# Side-chain swaps in a nanobody against a MerR family regulator

The target is a MerR family transcriptional regulator from Actinomycetes.

Target sequence, possibly a single domain: MLRIGELAARSDVSVRSLRYYEEQGLLCSVRDPGGRRRFAPEAVARVGLIQRLYGAGLCSSKIGELLPALEEASPGGAPQLRSALSVELRRLDGMIRDLESARAELRSVMDTFAPASPATRAS

Starting nanobody, numbered sequentially rather than by an antibody scheme: QVQLAETGGGLVQPGGARTLSCAASESDLRFNIMGWYRQAPGKPRELVAEIFSRGTTVYGDSLKGRFTISRDNAANTVNLQMNNLAPEDTALYYCNAVLFRFGREYDYWGQGTQVTVSS

Co-folded model of the target and the binder:
Amino acid sequence: MLRIGELAARSDVSVRSLRYYEEQGLLCSVRDPGGRRRFAPEAVARVGLIQRLYGAGLCSSKIGELLPALEEASPGGAPQLRSALSVELRRLDGMIRDLESARAELRSVMDTFAPASPATRAS
Amino acid sequence: QVQLAETGGGLVQPGGARTLSCAASESDLRFNIMGWYRQAPGKPRELVAEIFSRGTTVYGDSLKGRFTISRDNAANTVNLQMNNLAPEDTALYYCNAVLFRFGREYDYWGQGTQVTVSS
């Protein structure tokens, strides 16, 4: 059983992040007789998964939905897991398209105020 | 660009009370953690209290239940109610807000507000 500081060191994350993961329901502890948080050694791998999913832009709710399947995944795949991850990938692709469109629009607006443009719009 | 504005500092008598308040400039950002730290002269900065978006709180070890943190997620504000103040509570109090984004932890800090407890 690991204290929160030991888990943080082994997972290369801050104690604050671990408390946040616990508050979001993604990480569980038990209390020892002294009332201190203790974590199973398996929590190191779970924190690694949480970190990767946050890094991929998933919210806490979605991570919570995916974690059980990801922890149970075996060779041969999990079609429902792959489908759920594909939905998230399409969401990211849509966000990329929207950001690219916004950048292009801003660039167009900037072009109407080219450095040679006078304070007046005449001429 | 996130700016945190602390208010409520000043001079207070021993045994007195004070409420610190902090407001974030970006009302659209939903900070995962907001909190308060303090630094007395010649001492390291220490946690006073922090509160998570769902209401979980963490307090520094030496506060003996005298301080209460609360937040308003819609207003992007965090408050620290300090009771039974003593000279050892004299410090510069900093507002802190934390955003987790794409697995990264981003800290934002206010400039601090001085609380001075004197007889």

All structures here were computed, and every change in binding reflects a prediction model's rating of the interface, not a measurement.

## CDR3 and its neighbours

The first step, Gly103Leu in the nanobody's CDR3, was expected to reduce affinity sharply. Gly103 had made a backbone-to-backbone hydrogen bond with target Tyr54, whereas the variant could not be docked with confidence. Glycine allows close approaches and backbone angles that other residues find difficult, so leucine may have crowded the target or reshaped the loop. The starting sequence remained the working design.

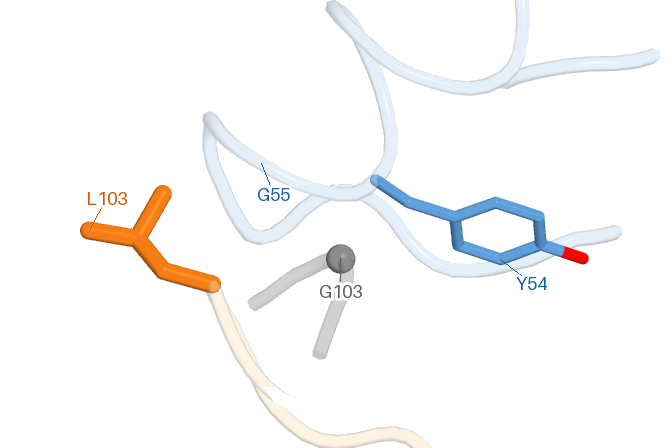
Gly103Leu near target Tyr54 and Gly55, overlaid on the earlier pose, with the old side chain gray, the new one orange and target residues blue. Throughout, dashed lines are the polar contacts of just the one model drawn; some don't hold up in repeat predictions, and the text doesn't count them.

Next came Phe100Leu, Phe102Leu and Glu105Tyr together, which ranked far worse than the working design. Phe100 had rested against target Ser17 and Tyr20, and Phe102 against target Ala56 and Gly57. Glu105 had formed a hydrogen bond with target Ser14 and a salt bridge with target Arg16. The swaps removed aromatic surface and a negative charge at once, and no reliable pose remained to show which mattered. None was kept.

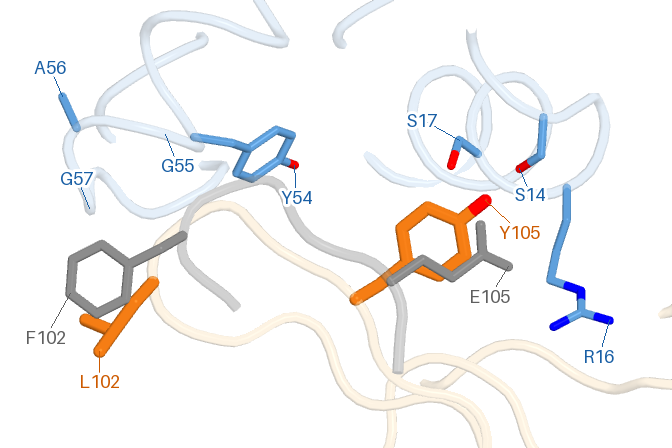
Glu105Tyr and Phe102Leu overlaid on the earlier pose, with target Ser14, Arg16, Ser17 and Tyr54 through Gly57.

Asp107Glu scored about level with the working design. The longer acid kept the salt bridge to target Arg16, although binder Val58 lost its contact with target Arg19. A flexible arginine can probably meet a carboxylate at either length. Asp107 stayed for the next step.

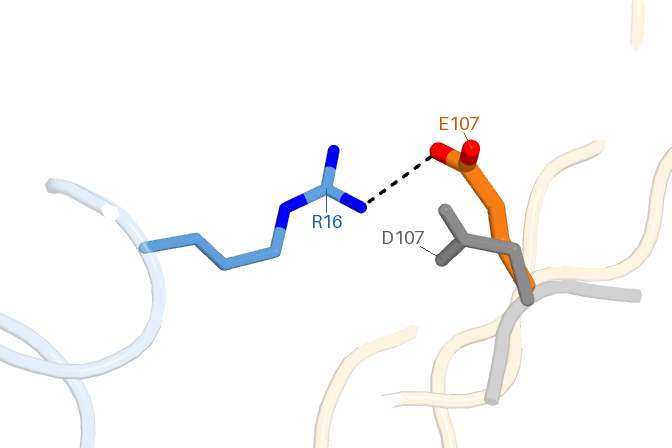
Asp107Glu beside target Arg16.

With Phe100Trp, the design ranked worse. Phenylalanine had lain against target Ser17 and Tyr20, but the tryptophan variant had no dependable placement. Its larger, rigid ring system may have been hard to accommodate against this helix, and the swap was dropped.

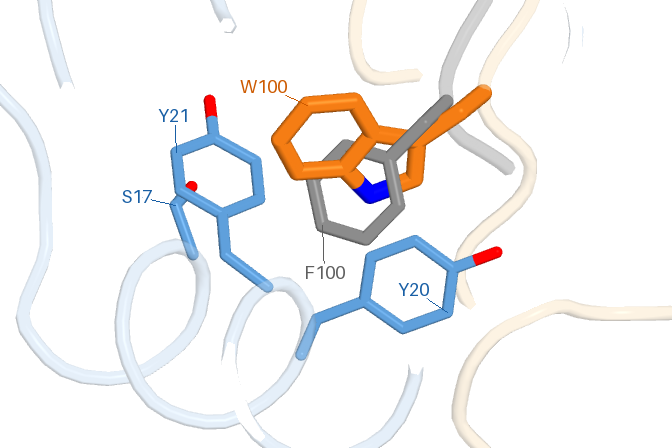
Phe100Trp with target Ser17, Tyr20 and Tyr21.

Glu105Asp also scored below the working design and was set aside. Glutamate had reached both Ser14 and Arg16 on the target, while the pose with aspartate was uncertain. Because the charge was unchanged, geometry seemed the likelier cause: the shorter side chain may have held its carboxylate in an awkward spot.

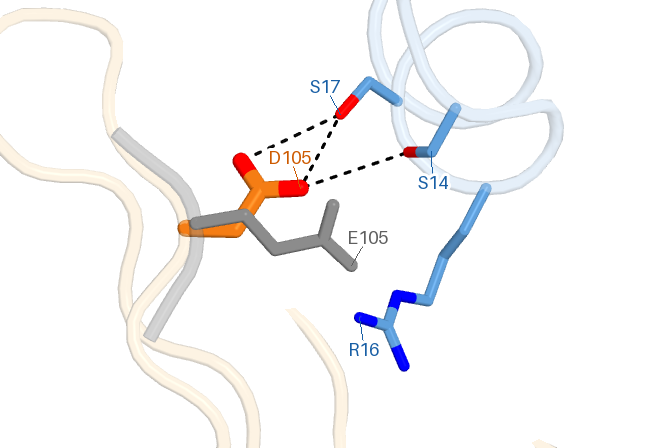
Glu105Asp with target Ser14, Arg16 and Ser17.

Combining Ile33Trp, Thr56Ala and Glu105Ser left predicted affinity essentially unchanged. In CDR1, Trp33 kept isoleucine's contact with target Arg16 and also reached target Tyr20. In CDR2, Ala56 only grazed target Glu23, where threonine had packed. Ser105 gave up glutamate's hydrogen bond and salt bridge, merely brushing target Ser17. Elsewhere, binder Phe100 picked up target Tyr54, and binder Val98 lost target Arg16.

New packing may have offset the losses, though the swaps could not be judged separately. An acid at 105 was evidently dispensable in this combination. The working design did not change.

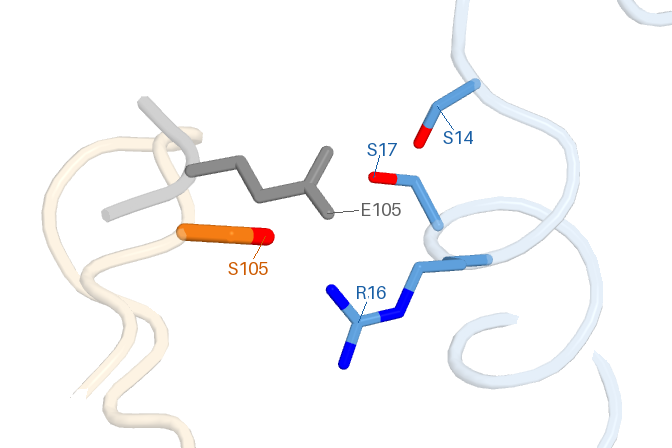
Glu105Ser with target Ser14, Arg16 and Ser17.

## The face around target Tyr20

Phe100Met was expected to enhance affinity, and it became the working design. Methionine packed against target Ser17 and Tyr20, just as phenylalanine had, and binder Thr56 gained a backbone hydrogen bond with target Glu23. Since the partners at position 100 were the same, the difference may have been one of fit. A flexible, unbranched hydrophobic chain can settle against a surface in ways that a ring or a branched leucine cannot, which would also be consistent with the tryptophan result.

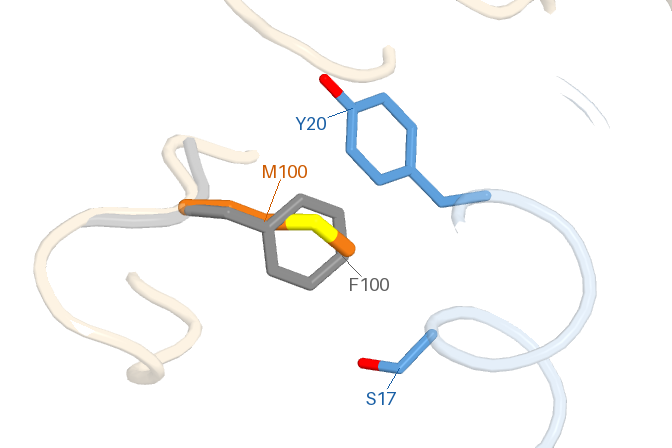
Phe100Met with target Ser17 and Tyr20.

Ser53Val and Val98Trp, made together, scored above the methionine design, and both were carried forward. Ser53 had only skimmed target Tyr20, Glu23 and Gln24, and Val53 had no consistent contact. Val98 had packed against target Arg16 alone, whereas Trp98 covered Arg16, Ser17 and Tyr20.

The surroundings shifted too. Binder Glu50 gained a salt bridge with target Arg16. Binder Arg54 lost its packing and backbone hydrogen bond with target Glu23 and its hydrogen bond to target Gln24, instead forming a salt bridge with Glu23 and a hydrogen bond to that residue's backbone. Tryptophan's broad face suits both arginine and tyrosine, making it a plausible source of the gain, but neither swap was tested alone.

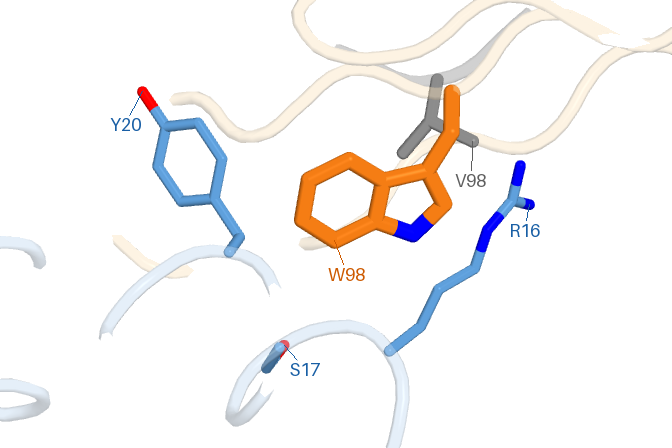
Val98Trp with target Arg16, Ser17 and Tyr20.

## Around target Glu23 and Arg16

Arg54Lys in the binder ranked neither better nor worse. Arginine's salt bridge and hydrogen bond with target Glu23 disappeared, and lysine made no lasting contact in their place. Those interactions may have contributed little, as often happens with charged pairs that compete with water. Arg54 was retained.

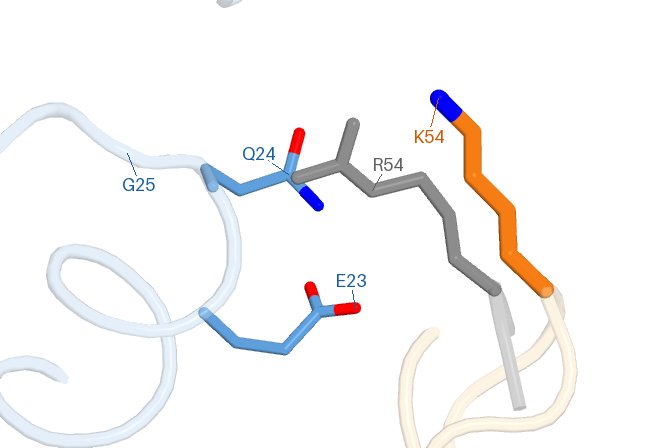
Arg54Lys with target Glu23, Gln24 and Gly25.

Predicted affinity also held steady with Asn96His. Asparagine had hydrogen-bonded to target Arg16, while histidine packed against it, and the binder's framework Tyr37 gained a hydrogen bond to the same arginine. This looked like an even trade between two ways of holding Arg16, and Asn96 stayed.

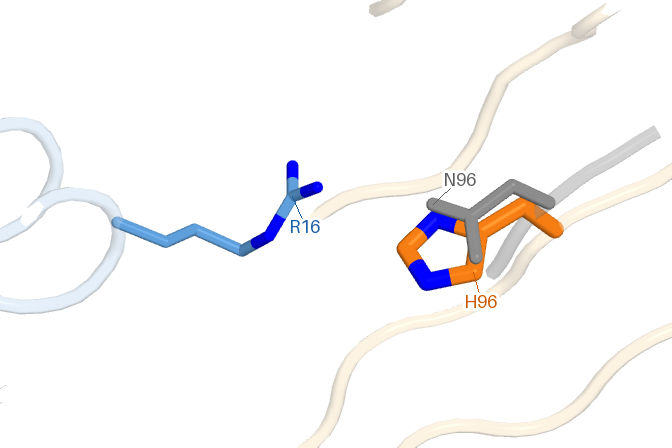
Asn96His beside target Arg16.

Phe52Tyr, Thr56Asp and Gly103Ile together scored far below the working design. Phe52 had packed against target Tyr20 and Glu23, but Tyr52 kept only Glu23. Thr56 had both packed against and hydrogen-bonded to Glu23, whereas Asp56 made no stable contact, possibly because the two acids repelled each other. Ile103 pressed against target Gly55, where glycine had only lightly touched target Tyr54 and Gly55.

That added contact did not rescue the design. Bulk at 103 was again a suspect, given the leucine result, but the CDR2 swaps could equally have contributed. All three were discarded.

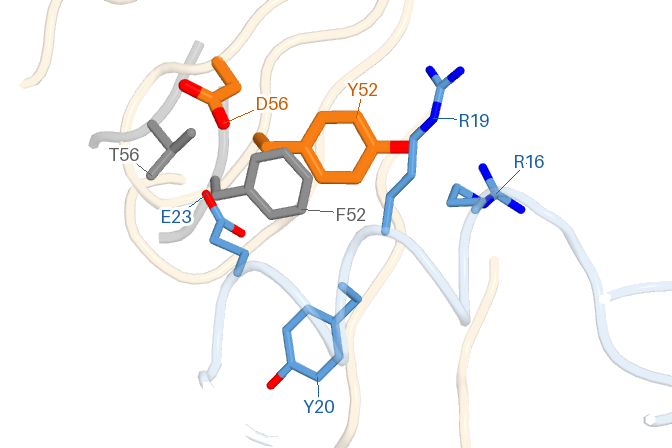
Phe52Tyr and Thr56Asp with target Arg16, Arg19, Tyr20 and Glu23.

Asp107Gln made no clear difference to the ranking. The salt bridge with target Arg16 became a hydrogen bond, suggesting that a neutral polar partner was enough here, perhaps because other binder residues also held that arginine. The swap was not adopted.

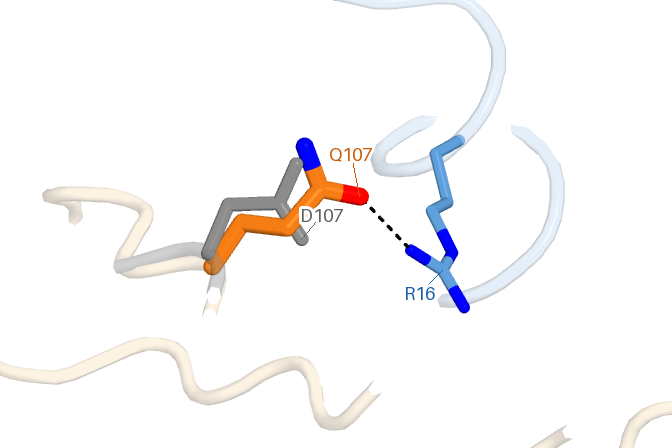
Asp107Gln beside target Arg16.

## Where the CDRs meet the target's Arg16 helix

The combination of Ile33Tyr, Phe52Trp and Asp107Glu ranked better and became the working design. Tyr33 packed against target Arg16, as isoleucine had, and Glu107 preserved the salt bridge to it. Trp52 kept phenylalanine's contacts with target Tyr20 and Glu23 and extended along the helix to Arg16 and Arg19.

Binder Tyr37 gained a hydrogen bond to target Arg16, while binder Glu50 lost its salt bridge there. Binder Arg54 exchanged its salt bridge and its bond to the backbone of target Glu23 for packing on that residue and a hydrogen bond to target Gln24. Asp107Glu alone had been neutral in the starting design, which pointed toward the aromatic swaps. Trp52's wider coverage was an appealing explanation, but its effect could not be separated from that of Tyr33.

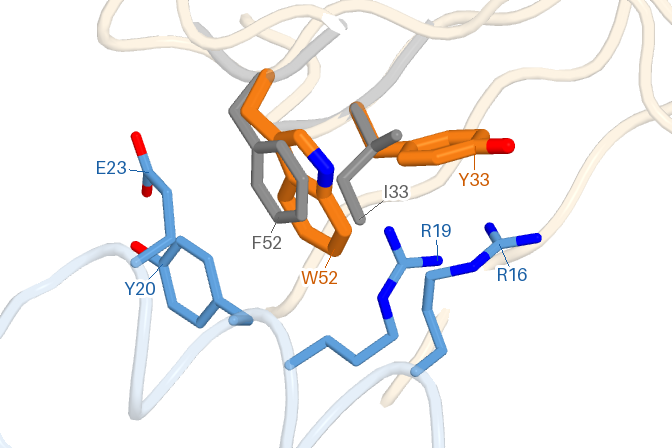
Phe52Trp and Ile33Tyr with target Arg16, Arg19, Tyr20 and Glu23.

Tyr33Arg with Phe102Ile was expected to reduce affinity greatly, and neither swap was kept. Tyr33 had lain against target Arg16 and Phe102 against target Gly57, but the variant yielded no trustworthy pose. Arginine at 33 would have brought a positive charge next to Arg16, and branched isoleucine may have covered the glycine less well than a flat ring. Either or both could have been responsible.

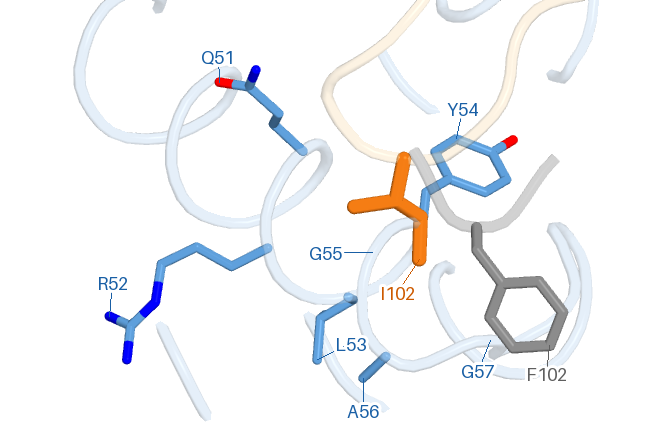
Phe102Ile overlaid on the earlier pose, with target Gln51 through Gly57.

Arg54Ser, Trp98Leu and Glu107Gln together ranked far worse, leaving the working design in place. Arg54 had packed against and hydrogen-bonded with target Glu23 and Gln24, Trp98 had spanned target Arg16, Ser17 and Tyr20, and Glu107 had paired with Arg16. The variant's placement was too uncertain to read new contacts from. Lysine at 54 and glutamine at 107 had each been tolerated earlier, so losing the tryptophan was the leading suspect. However, serine is quite unlike lysine, and the background had changed since those steps.

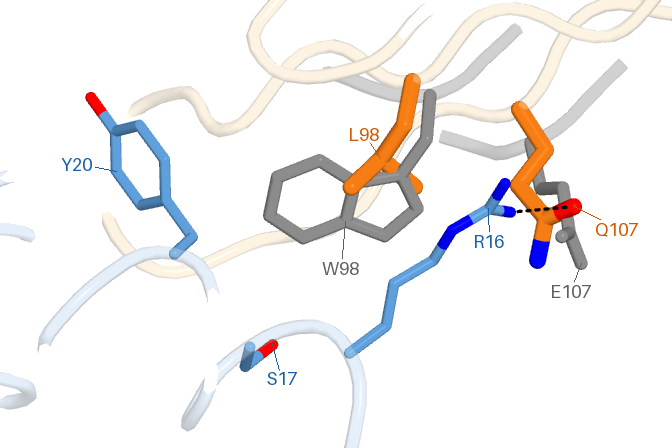
Trp98Leu and Glu107Gln with target Arg16, Ser17 and Tyr20.

## The whole interface

The best design overall carried Ile33Tyr, Phe52Trp, Ser53Val, Val98Trp, Phe100Met and Asp107Glu. It ranked far better than the starting nanobody, and its interface was predicted with confidence.

Final sequence: QVQLAETGGGLVQPGGARTLSCAASESDLRFNYMGWYRQAPGKPRELVAEIWVRGTTVYGDSLKGRFTISRDNAANTVNLQMNNLAPEDTALYYCNAWLMRFGREYEYWGQGTQVTVSS

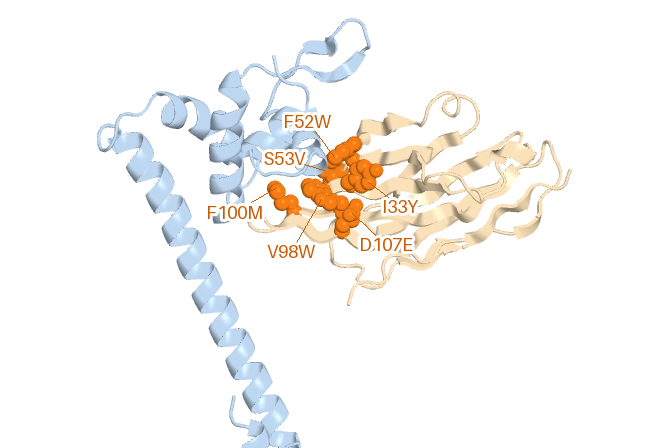
The final complex, with the target pale blue, the binder pale orange and the side chains that differ from the start shown as orange spheres.

The predictions favored broad packing along the target helix bearing Arg16, Ser17, Arg19, Tyr20 and Glu23. Aromatics at binder positions 33, 52 and 98 supplied much of it, though each arrived alongside other swaps. The only improvement from a lone swap was flexible methionine at 100, which in the final model lay against target Tyr20, Tyr21 and Tyr54.

Polar partners surrounded this core. Binder Tyr37, Asn96 and Glu107 held target Arg16, binder Glu50 paired with target Arg19, and binder Arg54 met target Glu23 and Gln24. Positions 54, 96 and 107 tolerated related polar residues. At the CDR3 tip, the predictions favored keeping Phe102 against target Gly57, Gly103 for its backbone approach to target Tyr54, and Glu105, which ended up hydrogen-bonded to target Ser14 and Ser17.

The clearest swaps to avoid were leucine at 103, tryptophan at 100 and aspartate at 105, each of which ranked worse by itself. On the weaker evidence of combined swaps, the predictions also disfavored replacing the rings at 98 or 102 with branched aliphatic side chains, placing a positive charge at 33 beside target Arg16, or placing an acid at 56 beside target Glu23.